Scientist: A lone tryptophan marks the site on our target, a bacterial DUF3368 domain-containing protein.

The target: MSIKRIIINSSPLIVLFKSKQAELLPQLFKEIIVPEGVFTEVTSAGEDDAASRQLPSVSWIQVVKITAVTPEVAAWDLGLGESQVLSLALETLDCAAIVDDRAARRCGQSLGITTIGTGGLLVLAKRRGIILSVSPGIQALRDAGLWLSDTLVNLLKQQAGE

The starting binder, an 87-residue minibinder: QDIDLDDYSDEELRELIRRLRRYIRRYRANKVRLRRALNGEMTPEEAIYNEGEGSLEEIREILQDTENQEARAERLLRRAQRFLRQQ

A model of the two together, with the target as the first chain:
């Protein structure tokens, strides 16, 4: 499966910048789409937040305005960012939604949208030879505040062949 | 959620119908993939592209969710088509 394009939510952006792994995104994908509601949420977090300081200055994102959350997504009562990511993904060919929340992932999966969590980005990076091991990156995500259970960490390592 | 079609113009009804047909196609394709995973014809990970997870139990749950979305969309599509014909 070749994924060229992603639409990414606030939580993955925040933890990737905080863990100093955001540059994996342009190495993995040709297009990185940030819905305007996500961009606003991330950049409004204040100067102490790494993502808030850095996201406006990167060259590899495409900020996209979305006029409405589709009814199929709205029925799941998700956060605004997640709702915008999934609504845009329904209208976008050959894309994946980068979301961590379990309800958002289930919503996307039930609608036939490919969903990838932040930990899954590390598995992809290893499979493509961009990083040598997922273990340090997983620890950095946990240190940055992403809740990953030991069970999920073990599954991610298993997926990576470790 | 019940959508009140009385407030839709003919053009809005046509757009809704076109959107619903597109989504139903997506849901049906999703069900084919999920059933192939349940039959052992592909891995759960291939079917839903889920990092670290891909149990058959999860595939069954997602299949049920997809079936529910499809049924809701088909019902609304039939309602929208009836409304357009009565105009």
């Amino acid at each position: 499966m070749s994924i060229k394009r992603i639409i990414i939510n606030s939580s993955p952006l925040i933890v990737l910048f905080k863990s100093k792994q955001a540059e994996l995104l342009p190495q993995l994908f040709k297009e990185i789409i940030v819905p305007e509601g996500v961009f606003t949420e991330v950049t409004s977090a204040g100067e102490d937040d790494a993502a808030s300081r850095q996201l406006p200055s990167v060259s590899w994102i495409q900020v996209v305005k979305i006029t409405a959350v589709t009814p199929e997504v709205a029925a799941w009562d998700l956060g605004l960012g997640e709702s915008q990511v999934l609504s845009l993904a329904l209208e976008t060919l050959d894309c994946a939604a980068i979301v961590d929340d379990r309800a958002a992932r289930r919503c996307g999966q039930s609608l036939g949208i490919t969903t990838i969590g932040t930990g899954g980005l590390l598995v992809l990076a290893k499979r493509r030879g961009i990083i040598l091991s997922v273990s340090p990156g997983i620890q950095a995500l946990r240190d940055a505040g992403l809740w990953l259970s030991d069970t999920l960490v073990n599954l991610l390592k298993q997926q990576a062949g470790e | 959620q019940d959508i009140d079609l009385d407030d839709y113009s003919d053009e809005e009804l046509r757009e809704l119908i076109r959107r619903l047909r597109r989504y139903i196609r997506r849901y049906r394709a999703n069900k084919v993939r999920l059933r192939r995973a349940l039959n052992g014809e592909m891995t759960p990970e291939e079917a839903i592209y889920n990092e670290g997870e891909g149990s058959l139990e999860e595939i069954r749950e997602i299949l049920q969710d997809t079936e529910n979305q499809e049924a809701r969309a088909e019902r609304l599509l039939r309602r929208a088509q009836r409304f357009l014909r009565q105009q």

Colleague: Every structure and binding effect here comes from a model's assessment of the interface, and none is measured. The baseline is the best design so far.

Scientist: Binder D65, in helix 3, forms a salt bridge with target R106. Does the D65S variant lose affinity?

Colleague: No, predicted affinity is preserved, and the baseline stays. Serine only grazes target W76 and S110, so that bridge seems dispensable.

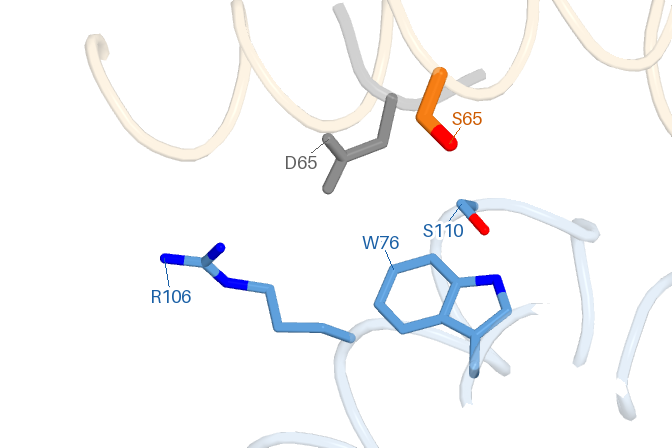
D65S beside target W76, R106 and S110, with the old side chain gray, the new one orange and target residues blue. In every panel, a dashed line is a polar contact in that particular model; the text follows the consensus of the predictions, so the two can differ.

Scientist: Binder E53, in a loop, brushes target L155. Should I worry that E53L wrecks binding?

Colleague: No, it should enhance binding greatly, and it becomes the baseline. Leucine packs against target Q109, while binder E45 gains a salt bridge to target R128. Replacing a charge with a hydrophobic group may let the loop settle better.

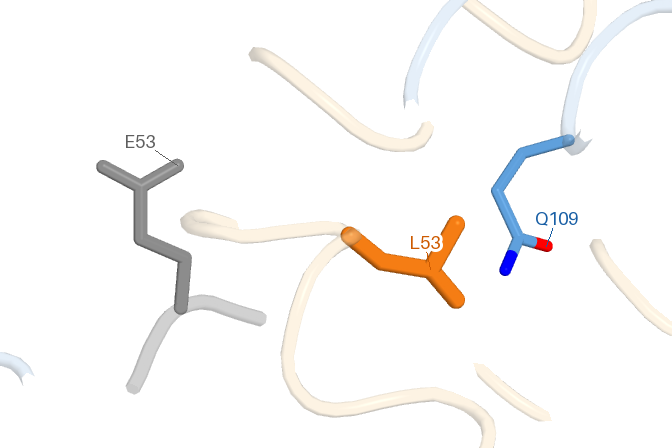
E53L near target Q109, with the old binder laid onto the new pose.

Scientist: Back to binder D65 and its bridge to target R106. D65N would impair recognition. True?

Colleague: Not true; predicted recognition improves greatly, and we keep it. Asparagine packs against target S110 and hydrogen-bonds to it. Serine also shed the charge, without benefit on the earlier baseline, so the amide's reach and bonding probably matter.

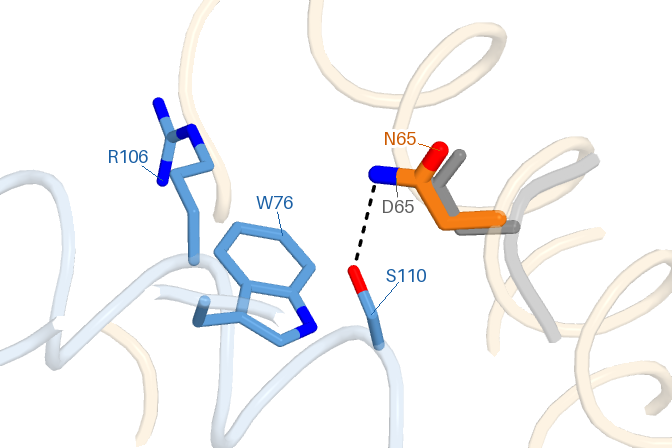
D65N with target W76, R106 and S110.

Scientist: Binder Y49, in helix 2, lies against target I3, A96, T114, I116 and L124, and pairs its backbone with I116. Does Y49S lose or gain affinity?

Colleague: It loses predicted affinity, so Y49 stays. Serine only skims target T114, T115 and I116, and binder N50 loses hydrogen bonds. In this pose, little seems to replace the ring's packing.

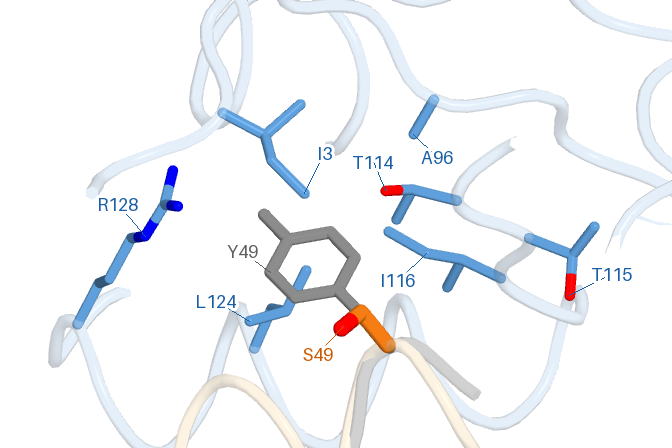
Y49S with target I3, A96, T114, T115, I116 and L124.

Scientist: Binder Y23, in helix 1, contacts target E72, L90 and E91, hydrogen-bonding to the last. Does Y23H lose affinity?

Colleague: No, computed affinity holds, and the baseline is unchanged. Histidine keeps the bond to target E91 and the packing on L90, so a smaller polar ring apparently suffices.

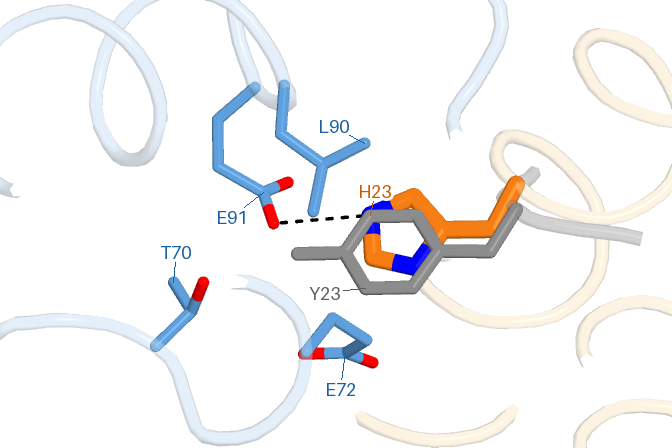
Y23H with target E72, L90 and E91.

Scientist: Now Y23H/P44D/E51I/R72W. Binder Y23 has those same contacts, while P44 in helix 2 and R72 in helix 3 have no steady partners. The binder's loop residue E51 bridges to target R105 and packs on L152. Might this wreck binding?

Colleague: No, binding is predicted to improve, and all four changes carry forward. Binder I51 packs against target L155, L156 and Q159, and its backbone bonds to R105. Binder W72 rests on target P71 and E72. Binder H23 bonds to target E72 and E91, while binder D44 grazes target Q159. The new hydrophobic packing plausibly helps, but no single change can take the credit.

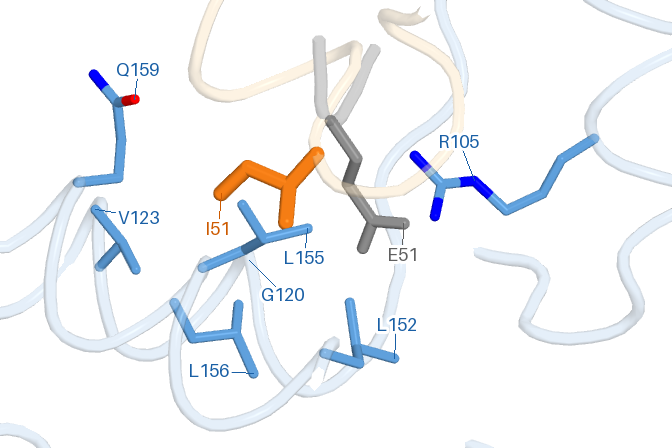
E51I with target R105, L152, L155, L156 and Q159.

Scientist: Binder R19, in helix 1, now forms salt bridges with target E72 and E91. R19W would impair recognition. True?

Colleague: True, predicted recognition falls sharply, so R19 stays. Tryptophan makes only glancing contact with target E72. Binder R22 also loses its bridge to target E91, and binder H23 its packing on target L90. A bulky ring probably unsettles this polar cluster.

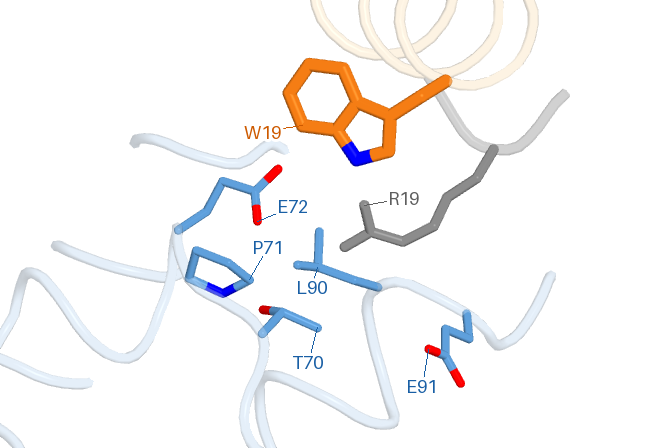
R19W with target P71, E72, L90 and E91.

Scientist: Take I3V/R22Q/Y27L/G52F. Binder I3, near the N-terminus, touches target P71. In helix 1, binder R22 bridges to target E91, and binder Y27 lies on target L111. The backbone of the binder's loop residue G52 bonds to target R102. Loss or gain?

Colleague: A large predicted loss, and none is kept. Binder V3 and Q22 hardly reach the target, though L27 still meets target L111. Binder F52 packs on target R105, G117, G120 and L152, yet binder H23 loses contacts. A weakened helix 1 or a loop deprived of its flexible glycine could each be responsible.

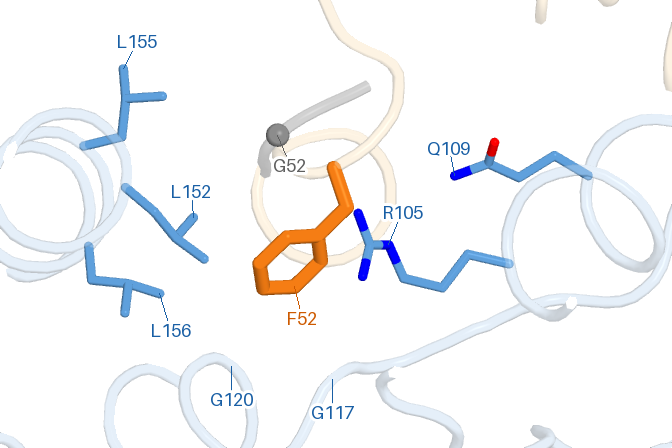
G52F with target R105, Q109, G117, G120 and L152.

Scientist: Binder N50, in helix 2, hydrogen-bonds to target Q109. Does N50M lose affinity?

Colleague: No, modelled affinity is preserved, and the baseline stands. Methionine packs against target Q109, and binder R33 picks up a bond to it, perhaps compensating.

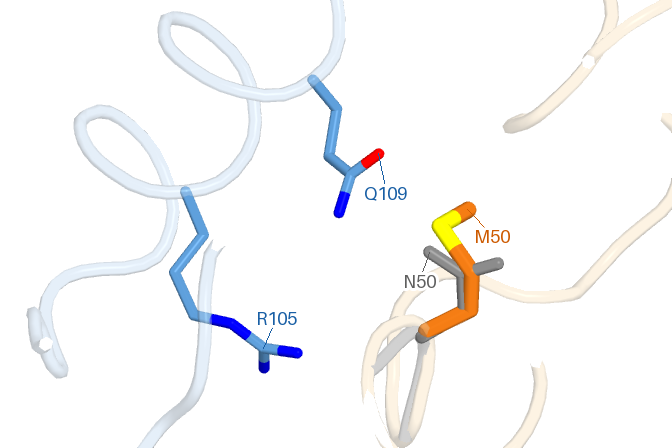
N50M with target R105 and Q109.

Scientist: Next is R22E/E58T/I62K/T66P. Binder R22 bridges to target E91. In helix 3, binder E58 bridges to target R102 and R106, binder I62 packs on target Q109, and binder T66 bonds to the backbone of target S110. Should I worry?

Colleague: Yes, binding is predicted to worsen severely, and the variant is dropped. The model cannot place it reliably, so its contacts are unknown. Glutamate near a target glutamate, lysine near target arginines and proline within a helix are all suspects.

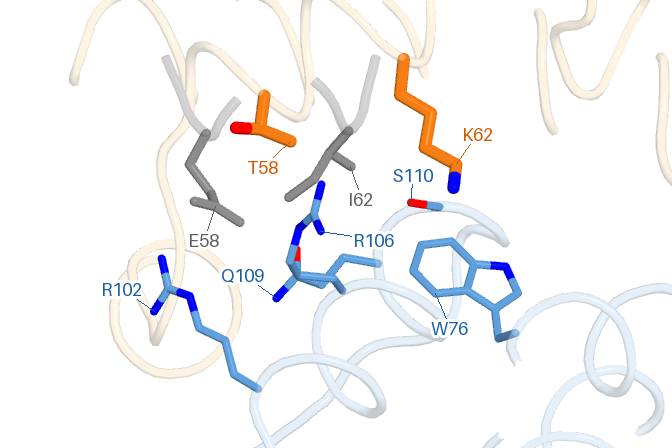
I62K and E58T near target R102, R106, Q109 and S110, with the variant laid onto the earlier design's pose.

Scientist: On this baseline, binder Y49 packs on target I3, T114 and I116, and its backbone bonds to R105. Y49S would impair recognition here. True?

Colleague: Not true; predicted recognition stays steady, and we retain Y49. Serine keeps the bond to target R105 and adds bonds to Q109 and the T115 backbone. The tyrosine had already left target A96 and L124, so there is probably less packing to lose than before, and more bonding to offset it.

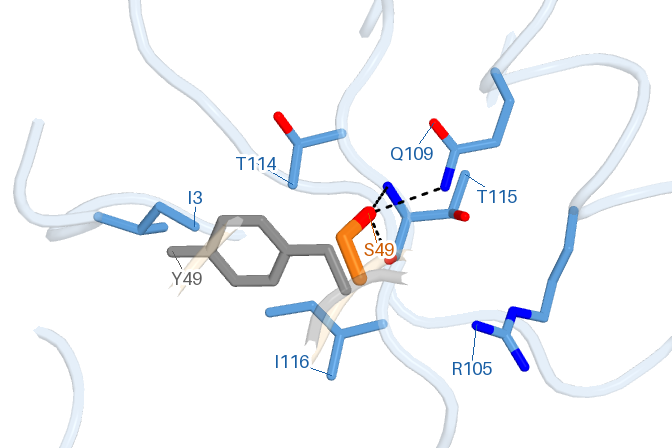
Y49S with target I3, R105, Q109, T114, T115 and I116.

Scientist: Return to binder R19, bridging target E72 and E91. Does R19Q lose or gain affinity?

Colleague: Neither, by prediction, so the baseline holds. Glutamine hydrogen-bonds to target E91, and binder Y27 gains a bond to target E72. Given the tryptophan result, a flexible polar side chain seems to matter more than charge.

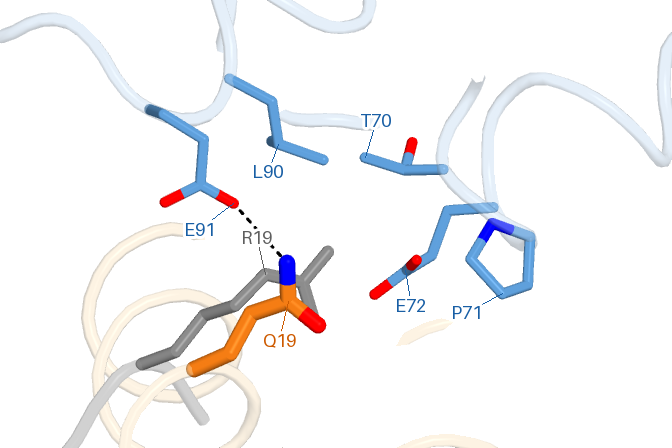
R19Q with target E72, L90 and E91.

Scientist: Binder D10, in helix 1, has no steady target contact. Does D10A lose affinity?

Colleague: No, affinity is expected to hold, and the baseline stays. Alanine finds no lasting partner either, as suits a position outside the interface.

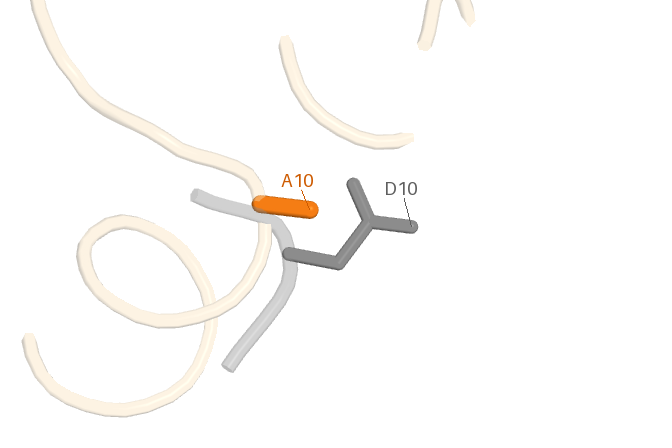
D10A, with no target residue close enough to draw.

Scientist: Consider Y27F/Y49A/E58D/Q69R. Binder Y27 lies on target L111, and binder Y49 on target I3, T114 and I116. Binder E58 bridges to target R102 and R106, while binder Q69, in helix 3, packs on target E72 and L111. Could this wreck binding?

Colleague: Yes, predicted binding is much worse, and none carries forward. Binder F27 still meets target L111, but binder R69 only brushes it and S110. Binder A49 keeps just its backbone bond to target R105, and binder D58 bridges only to target R106. Binder R19 also loses its bridge to target E72. Several small losses may add up, but their shares are unclear.

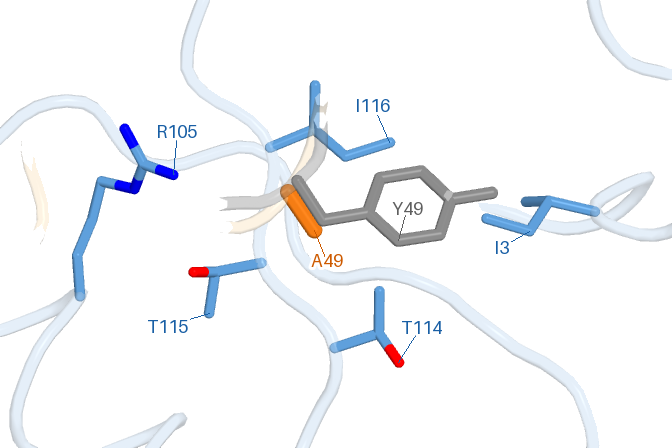
Y49A with target I3, R105, T114, T115 and I116.

Scientist: E58T alone removes the binder's bridges from that position to target R102 and R106. It would impair recognition. True?

Colleague: Not true; computed recognition is steady, and E58 remains. Threonine hydrogen-bonds to target R102, which apparently suffices. This change alone is therefore unlikely to explain the R22E/E58T/I62K/T66P result.

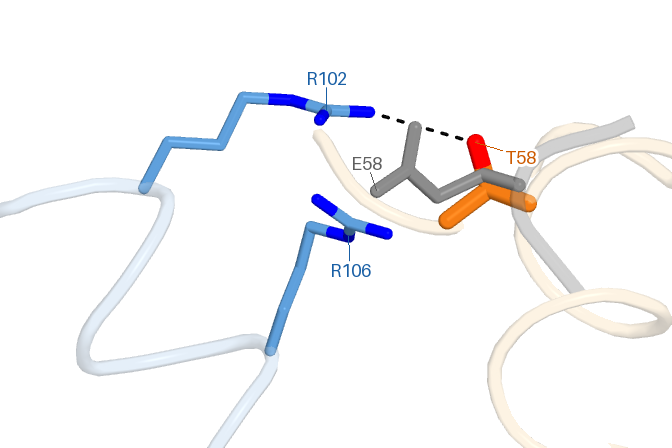
E58T with target R102 and R106.

Scientist: Binder E67, in helix 3, has no lasting target partner. Does E67I lose or gain affinity?

Colleague: Neither is predicted, and the baseline stands. Isoleucine also stays clear of the target, so its hydrophobic surface presumably goes unused.

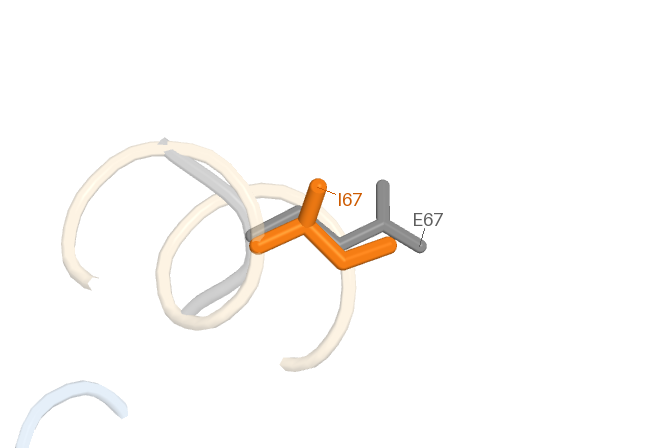
E67I, with no target residue near enough to draw.

Scientist: Which design comes out best?

Colleague: The one carrying Y23H/P44D/E51I/E53L/D65N/R72W. Its predicted binding is far better than the start's, with a confidently modelled interface.

Its sequence: QDIDLDDYSDEELRELIRRLRRHIRRYRANKVRLRRALNGEMTDEEAIYNIGLGSLEEIREILQNTENQEAWAERLLRRAQRFLRQQ

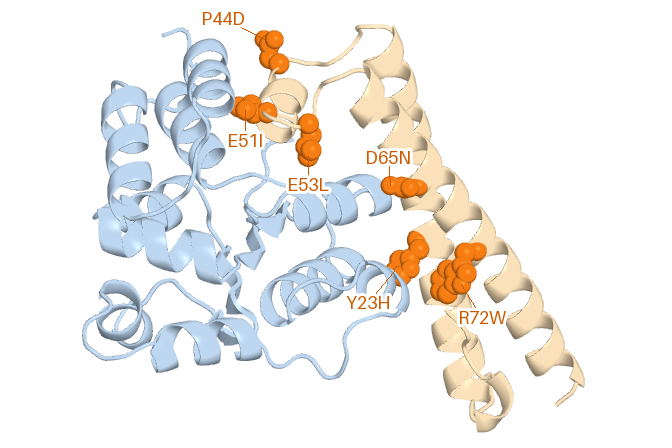
The whole final complex, with the target pale blue, the binder pale orange and side chains that differ from the start as orange spheres.

Scientist: What does this target want from a binder?

Colleague: The predictions most clearly favor leucine at binder 53, finally packed on target R102 and R105, and asparagine at binder 65, bonding to target S110. They also favor isoleucine at binder 51 against target L155 and L156, and tryptophan at binder 72 on target P71, though only as part of a combination.

The target's E72 and E91 suit hydrogen-bond donors: arginine or glutamine at binder 19, histidine or tyrosine at 23, and the retained arginine at 22. Binder Y27 and Q69 cover target L111. Tyrosine at binder 49 is the safer choice, since serine is tolerated in only one setting. The salt bridges from binder 58 and 65 appear dispensable.

The predictions argue against tryptophan at binder 19. With less certainty, because the changes came in groups, they discourage proline in helix 3, bulk at binder 52, like charges facing each other, and trimming several contacts at once.